# Mutations at a nanobody's interface with a Cro/C1-type protein

The target was a Cro/C1-type HTH DNA-binding domain-containing protein from Eubacteriales.

Target sequence: MKAYEVIKKYIDDNGIKYSHVADSIGMPRELLRRSLEGTRALKADEFIKICTVLSLDLDKFDQEQEKASA

Starting nanobody: QVQLVESGGGLVQAGGSLRLSCAASGRTSNIKITGWFRQAPGKERDIVAAISSDRPSTYYADSVKGRFTISRDNAKNTVYLQMNSLKPEDTAVYYCNAVYREEGSPRFIDSWGQGTQVTVSS

Backbone model:
């Protein structure tokens, strides 16, 4: 799963507003929306700041192909 | 404010190893995440690995999993990137980044180091 998809799912599942996330990191709201919808590449520095705002564990973005359990 | 200084870059043959260091100074207690990024000529800066300051939580880009290890030494305010099995495509300027809460603000901001060159010859 791509990083922006994990972020979008978390935001949507928790009822968080895109505007809150964007404002917390000083990012234009439209750019965040487009990145989370996949029409703009999310920049790597934006990714790290978004994870910080959302308090996401970094291991949620671990793209290991092997599962931790059976 | 947080200042970051990278070191440990250099020239190495394919299959070799390097260890990068990112020493932080200033208001280091506010740091939440420290990451390593890299930028090859003509490419966008991309994430390599990241580590949480207070939890055993790490992230690795797929291209470096199993080869690179990020770690931290809180007593030295330093984050390391151990790079093993280096490939020519790992050639880039490597940057350290720290994300922290801006003092006196609800916002999060970041600081960058100046970068250290890593060159992997075939």
């Amino acid at each position: 799963m791509k990083a922006y998809e994990v972020i979008k799912k978390y935001i949507d599942d928790n009822g968080i507003k895109y505007s809150h996330v964007a404002d917390s990191i000083g990012m234009p709201r439209e750019l965040l929306r487009r990145s989370l919808e996949g029409t703009r590449a999310l920049k790597a520095d934006e990714f790290i700041k978004i994870c910080t705002v959302l308090s996401l564990d970094l291991d949620k973005f671990d793209q290991e192909q092997e599962k931790a359990s059976a | 404010q947080v200042q970051l200084v990278e070191s440990g870059g250099g020239l190495v043959q394919a299959g070799g190893s390097l260890r990068l260091s990112c020493a932080a100074s200033g208001r280091t207690s506010n740091i939440k995440i420290t990451g390593w990024f890299r930028q090859a000529p003509g490419k966008e800066r991309d994430i390599v690995a990241a580590i949480s300051s207070d939890r055993p939580s790490t992230y690795y880009a797929d291209s470096v999993k199993g080869r690179f290890t990020i770690s931290r030494d809180n007593a030295k305010n330093t984050v390391y990137l151990q790079m093993n099995s280096l490939k020519p495509e790992d050639t880039a300027v490597y940057y350290c980044n720290a994300v922290y809460r801006e003092e006196g603000s609800p916002r999060f901001i970041d600081s960058w180091g100046q970068g250290t060159q890593v060159t992997v010859s075939s």

All structures and effects on binding were computed, and none has been tested in the laboratory.

## CDR2 and CDR3 packing

Step 1 introduced T58K and Y59D into the binder's CDR2 (numbering is sequential along each chain). Thr58 had only grazed target Leu58 and Asp59, whereas Tyr59 lay against target Phe47, Leu58 and Phe61. The variant underperformed in silico, leaving the starting design as the current lead. No reliable bound arrangement emerged. Placing a charge on this hydrophobic patch was a plausible cause, although the mutations were not separated.

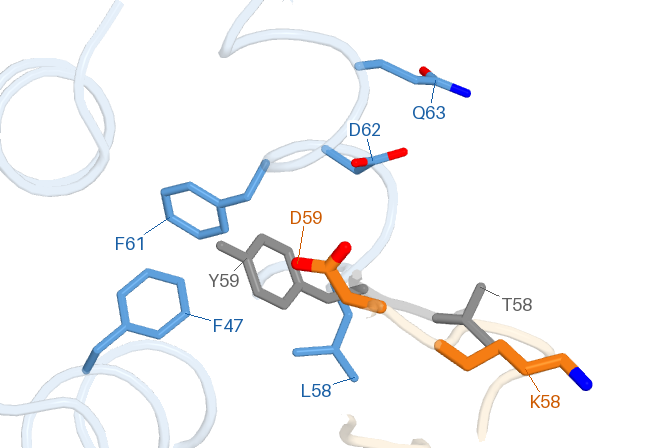
Y59D and T58K near target Phe47, Leu58 and Phe61, with old side chains gray, new ones orange and target residues blue. Here and below, any dashes link polar atoms that lie close in one sampled model; the text follows the consensus of the predictions, so the two can differ.

Step 2 paired S52T in CDR2 with E103P in CDR3. Ser52 had brushed target Leu58, and Glu103 had no lasting contact. The modelled interface improved, and both mutations were carried forward. The new threonine rested on target Leu58, binder Ile33 gained target Cys51, and Pro103 made no steady contact. The added methyl group may have tightened packing, or proline may have stiffened CDR3.

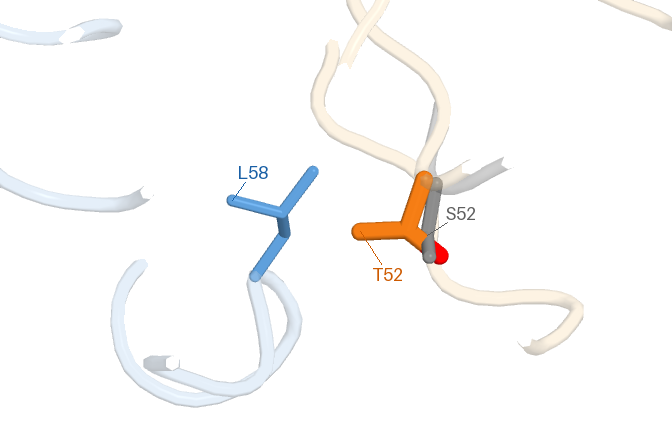
S52T beside target Leu58.

Step 3 combined R101Q, S105E and F108Y in CDR3. Only Phe108 had engaged the target steadily, through a backbone hydrogen bond to its Ser24 and packing on its Thr52 and Val53. The variant performed about as well as the current lead and was not kept. Tyr108 reproduced those contacts, and the other positions still lacked partners.

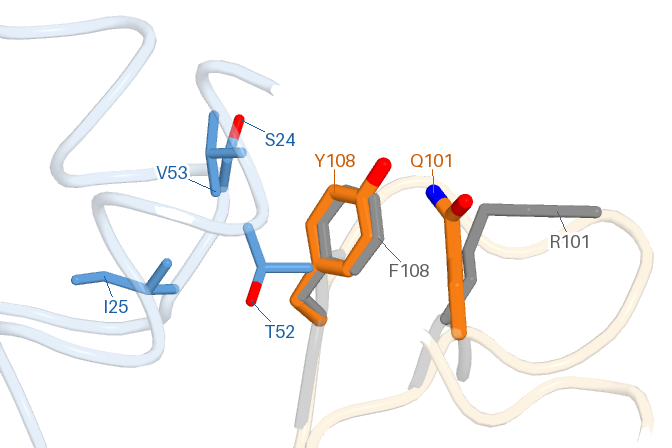
F108Y and R101Q with target Ser24, Ile25, Thr52 and Val53.

Step 4 applied F108Y alone to the ring lying on target Thr52 and Val53. Modelled performance was essentially unchanged, and the current lead stood. The local contacts persisted, and binder Lys65 gained a salt bridge to target Glu66. Either ring apparently suited this site.

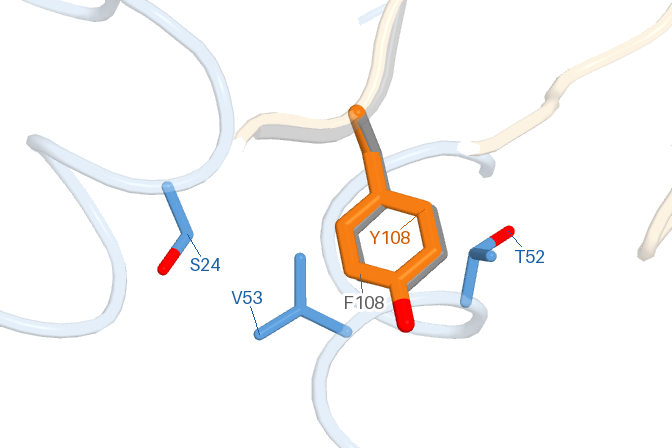
F108Y beside target Ser24, Thr52 and Val53.

Step 5 made I33V in CDR1 and Y59W in CDR2. Ile33 had touched target Ile48, Cys51, Thr52 and Leu58, while Tyr59 covered target Phe47, Leu58 and Phe61. The modelled interface deteriorated, so both were dropped. Val33 reached only target Ile48 and Thr52, Trp59 reached only target Leu58, and binder Phe37 lost target Ile48. Valine may have been too short, and tryptophan poorly shaped for the patch.

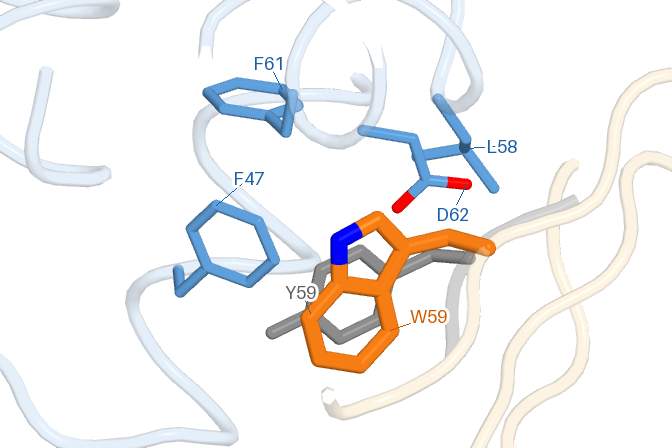
Y59W near target Phe47, Leu58 and Phe61.

## Around target Thr52 and Ser24

Step 6 introduced V99N in CDR3, where valine had contacted target Ile48, Lys49 and Thr52. This variant outperformed the current lead in silico and replaced it. Asn99 kept only the contact with target Thr52, so the contacts did not explain the gain.

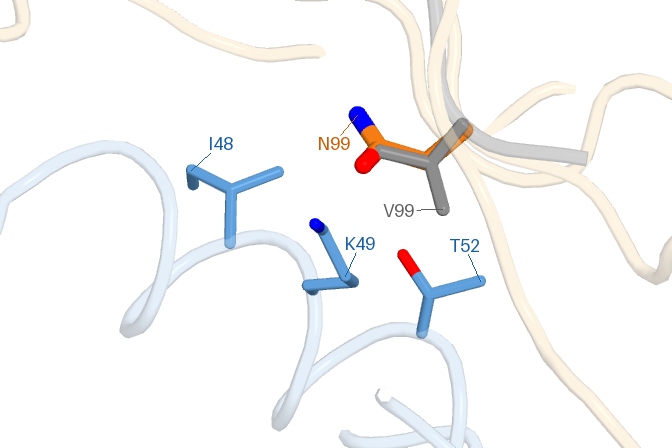
V99N beside target Ile48, Lys49 and Thr52.

Step 7 combined T52Y, F108Y and D110S. Binder Thr52 had rested on target Leu58, and Phe108 on target Thr52 and Val53. Asp110 had formed a salt bridge with target Lys49 but also sat near the like-charged target Asp45. The modelled interface improved, and all three mutations entered the current lead.

Tyr52 hydrogen-bonded to the backbone of target Cys51 and Leu56 and lay against target Ser55, Leu56 and Leu58. Tyr108 preserved the earlier contacts, while Ser110 scarcely reached target Lys49. Binder Lys32 gained hydrogen bonds to target Ser55 and the target Thr52 backbone, and binder Ala50 met target Ile48, although binder Arg55 lost its salt bridge to target Asp57. Since F108Y alone had been neutral, the benefit probably came from the reach of Tyr52, relief of repulsion at position 110, or both.

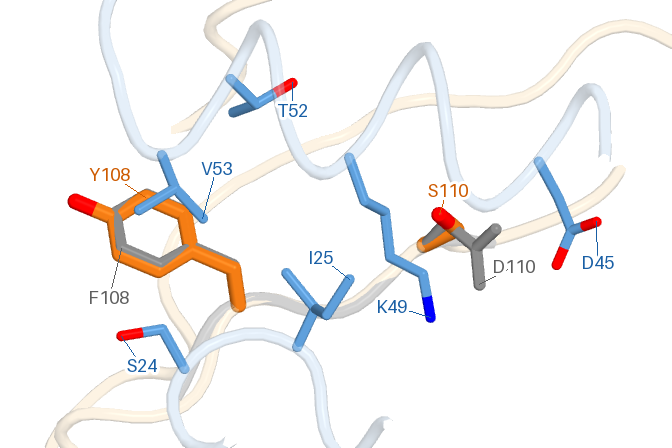
F108Y and D110S with target Ser24, Asp45, Lys49, Thr52 and Val53.

In step 8, N99V accompanied R107L. Asn99 had touched target Thr52, while Arg107 hydrogen-bonded to the target Asp23 backbone and lay along target Ile25 and Gly26. The pair underperformed in silico and was discarded. Val99 regained target Ile48 and Lys49, and Leu107 touched target Ser24 and Ile25, but the hydrogen bonds from binder Arg107 and Lys32 disappeared. Extra nonpolar contact apparently did not compensate.

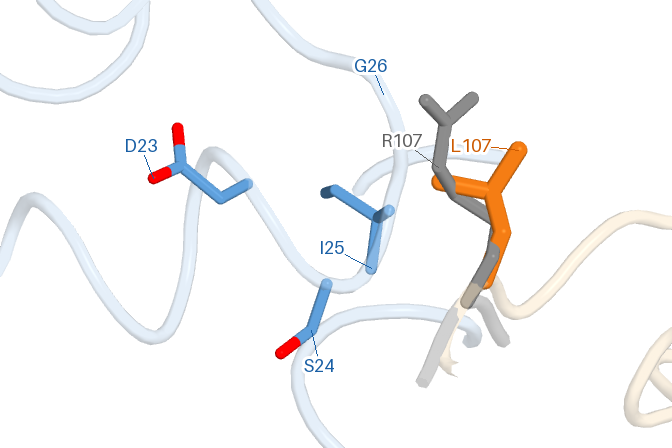
R107L near target Asp23, Ser24, Ile25 and Gly26.

## The target's Asp57 to Phe61 stretch

Step 9 made S57R in CDR2, replacing a serine that had hydrogen-bonded to target Asp57 and the target Leu58 backbone. The modelled interface deteriorated sharply, and serine was retained. Arg57 formed salt bridges with target Asp57 and Asp59, but the backbone bond vanished. Binder Tyr52 also lost its bond to target Cys51, and binder Ile47 and Ala50 parted from target Ile48. The long side chain probably disturbed a close fit despite its complementary charge.

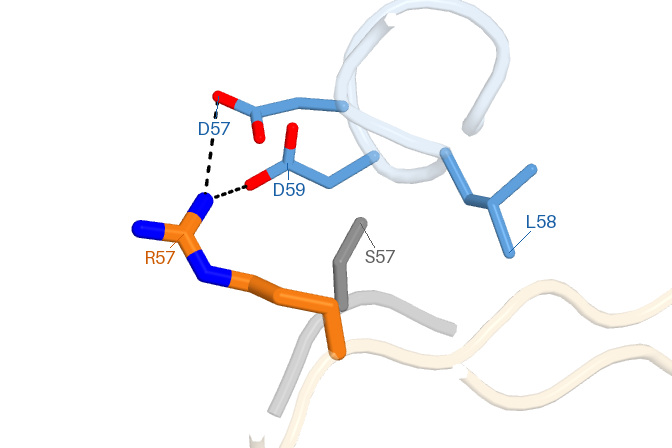
S57R beside target Asp57, Leu58 and Asp59.

Step 10 joined R55Q with Y59W. Arg55 had hydrogen-bonded to the backbone of target Ser55 and Leu56, and Tyr59 had spanned the target's Phe47, Leu58 and Phe61 patch. Underperforming by a wide margin in silico, the variant was set aside. Gln55 found no steady partner, and Trp59 again touched only target Leu58. Either loss could have contributed.

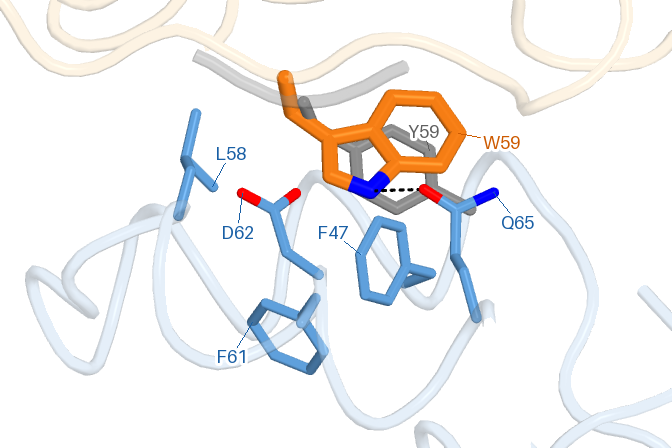
Y59W with target Phe47, Leu58, Phe61, Asp62 and Gln65.

Step 11 comprised I33L, I51P and S110A. Ile33 had packed against target Ile48, Cys51 and Thr52, while Ile51 and Ser110 merely skimmed target Leu58 and Lys49, respectively. The variant heavily underperformed in silico and was rejected. It could not be placed on the target with confidence. Proline may have distorted the strand leading into CDR2, but its effect was not isolated.

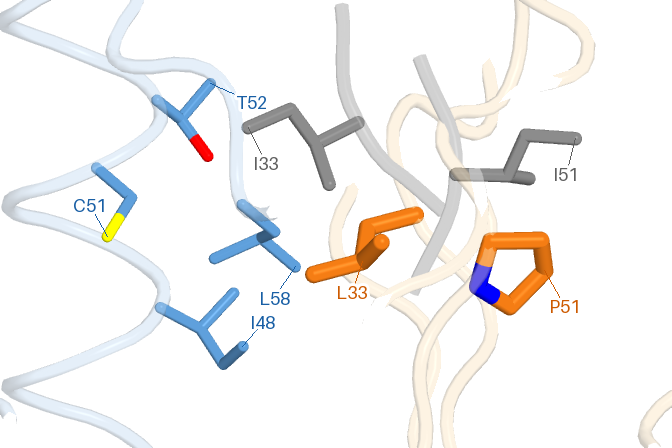
I33L and I51P near target Ile48, Cys51, Thr52 and Leu58.

Step 12 introduced Y59F, N99L and Y100T. Tyr59 had covered the hydrophobic patch, Asn99 had contacted target Thr52, and Tyr100 had grazed that same residue. A large deterioration of the modelled interface followed, and the current lead was kept. Phe59 still covered the patch, Leu99 added target Lys49, and Thr100 had no steady contact. Binder Lys32 lost its hydrogen bonds and Ile33 lost target Cys51, as in step 8, which pointed tentatively to the CDR3 mutations.

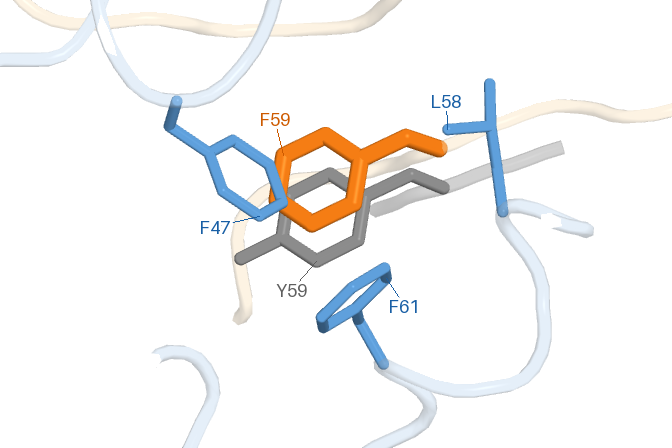
Y59F against target Phe47, Leu58 and Phe61.

## CDR3 and the flanks of CDR2

Step 13 combined N99V, R107L and Y108F. The old residues had contacted, respectively, target Thr52, the target's Asp23 to Gly26 segment, and target Ser24, Thr52 and Val53. This design underperformed in silico and was not adopted. Phe108 matched tyrosine's contacts and Val99 added target Ile48 and Lys49, but Leu107 touched only target Ser24, and binder Lys32 lost its hydrogen bonds. The resemblance to step 8 implicated positions 99 and 107.

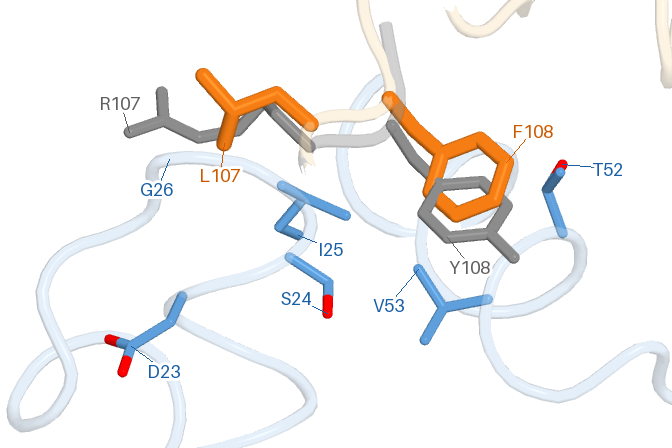
Y108F and R107L with target Asp23 to Gly26, Thr52 and Val53.

Step 14 made Y52W, R107G and I109V. Tyr52 had bonded to the target backbone at Cys51 and Leu56, Arg107 had done so at Asp23, and Ile109 had brushed target Lys49. The modelled interface deteriorated severely, and none was retained. Trp52 kept the bond to target Leu56 but not Cys51, Gly107 hardly reached target Ser24, and Val109 remained peripheral. Binder Lys32 also lost its hydrogen bonds. These losses probably outweighed a restored salt bridge between binder Arg55 and target Asp57.

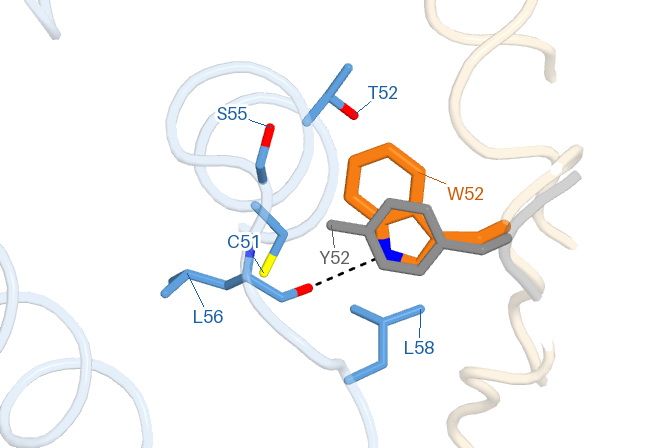
Y52W near target Cys51, Ser55, Leu56 and Leu58.

Step 15 introduced A50F at a CDR2 position resting on target Ile48. The mutant underperformed in silico, so alanine stayed. Phe50 contacted target Phe47, Ile48, Cys51 and Leu58, yet binder Tyr52 lost packing on target Leu56 and binder Ser57 lost its hydrogen bond to target Asp57. The ring seemed to gain contacts by crowding its neighbours.

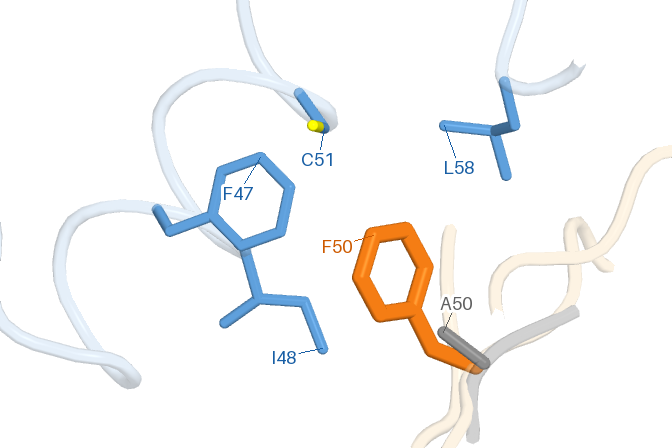
A50F among target Phe47, Ile48, Cys51 and Leu58.

Step 16 made T58Y, where threonine had lightly touched target Leu58 and Asp59. The result was level with the current lead in silico, and the mutation was not carried forward. Tyr58 was equally marginal, suggesting that this side chain contributed little. Elsewhere, target Asp57 exchanged a hydrogen bond with binder Ser57 for a salt bridge with binder Arg55.

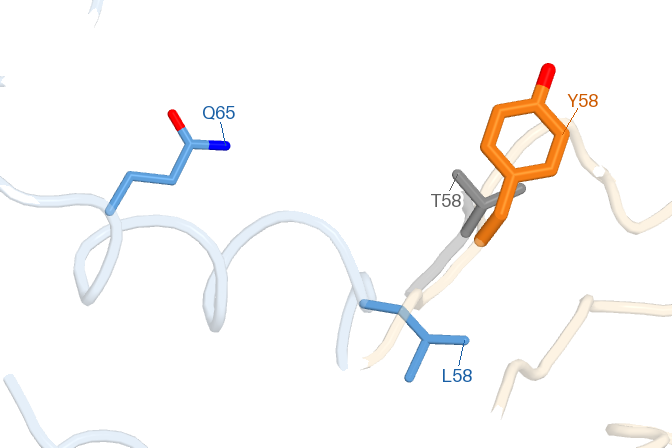
T58Y near target Leu58 and Gln65.

Step 17 grouped N99V, R107I and Y108F. Asn99 and Tyr108 had both touched target Thr52, and Arg107 had bonded to the target Asp23 backbone. The modelled interface deteriorated, leaving the current lead in place. Val99 and Phe108 behaved as in step 13, Ile107 touched only target Ile25, and the binder's Lys32 hydrogen bonds were again absent. Like leucine, isoleucine has no side-chain donor to replace arginine's, which may have contributed.

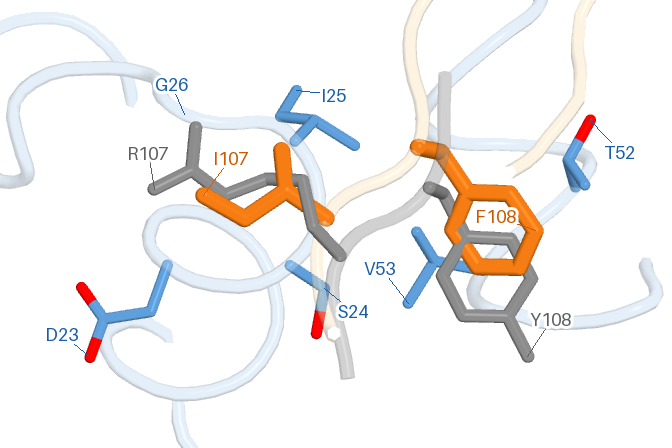
Y108F and R107I with target Asp23 to Gly26, Thr52 and Val53.

Step 18 brought together N99L, Y108D and I109L. Asn99 had touched target Thr52, Tyr108 had linked target Ser24 with Thr52 and Val53, and Ile109 had grazed target Lys49. In silico, the variant greatly underperformed and was dropped. Leu99 shifted to target Ile48 and Lys49, Asp108 only skimmed target Thr52, and Leu109 had no stable contact. Binder Lys32 again lost its hydrogen bonds. Removing the ring probably loosened CDR3, though the other mutations may have shared responsibility.

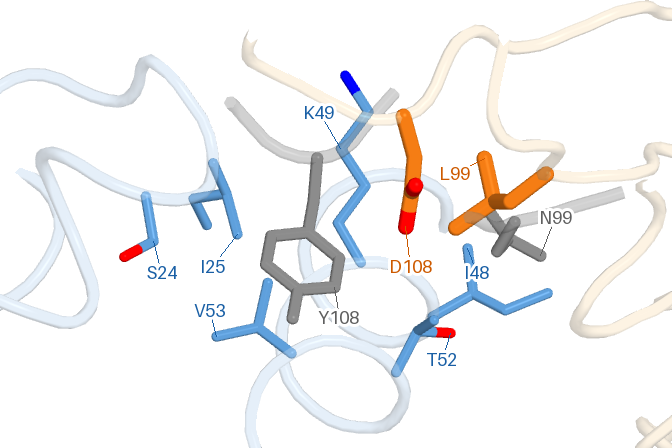
N99L and Y108D near target Ser24, Ile48, Lys49, Thr52 and Val53.

## The whole interface

The best design came from step 7 and far outperformed the starting nanobody in silico, with a confidently predicted interface. Relative to the start, it carried S52Y, V99N, E103P, F108Y and D110S.

Final nanobody: QVQLVESGGGLVQAGGSLRLSCAASGRTSNIKITGWFRQAPGKERDIVAAIYSDRPSTYYADSVKGRFTISRDNAKNTVYLQMNSLKPEDTAVYYCNANYREPGSPRYISSWGQGTQVTVSS

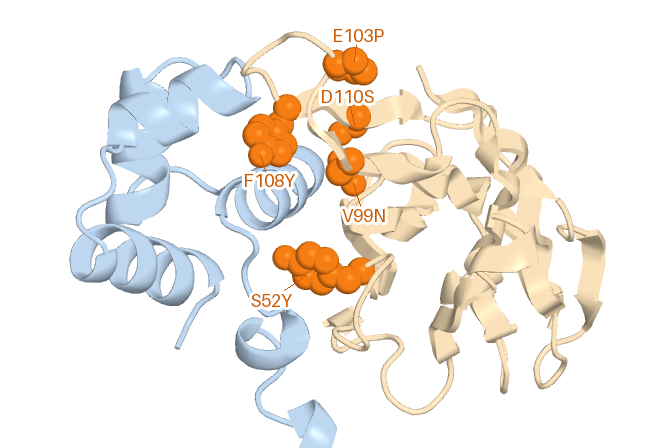
The final complex, with the target pale blue, the binder pale orange and side chains that differ from the start as orange spheres.

The predictions favored well-fitted hydrophobic packing bordered by hydrogen bonds, many to the target's backbone. Binder Tyr59 covered target Phe47, Leu58 and Phe61, binder Ile33 covered target Ile48, Cys51 and Thr52, and either tyrosine or phenylalanine at 108 covered target Thr52 and Val53. Framework Phe37, Ile47 and Trp112 extended the packing along target Ala44 to Ile48. The binder's side chains suited to hydrogen bonding were Lys32, Tyr52, Arg55, the compact Ser57 and Arg107. The models also preferred alanine to phenylalanine at 50 and asparagine to valine at 99.

The same predictions argued against bulk at binder positions 50 and 57, even when it added contacts or salt bridges. With less certainty, because the mutations came in groups, they disfavored aspartate at 59 or 108, tryptophan at 52 or 59, proline at 51, leucine at 99, and replacing Ile33, Arg55 or Arg107. Overall, they favored side chains that preserved the fit and hydrogen bonds of their neighbours over those that simply touched more of the target.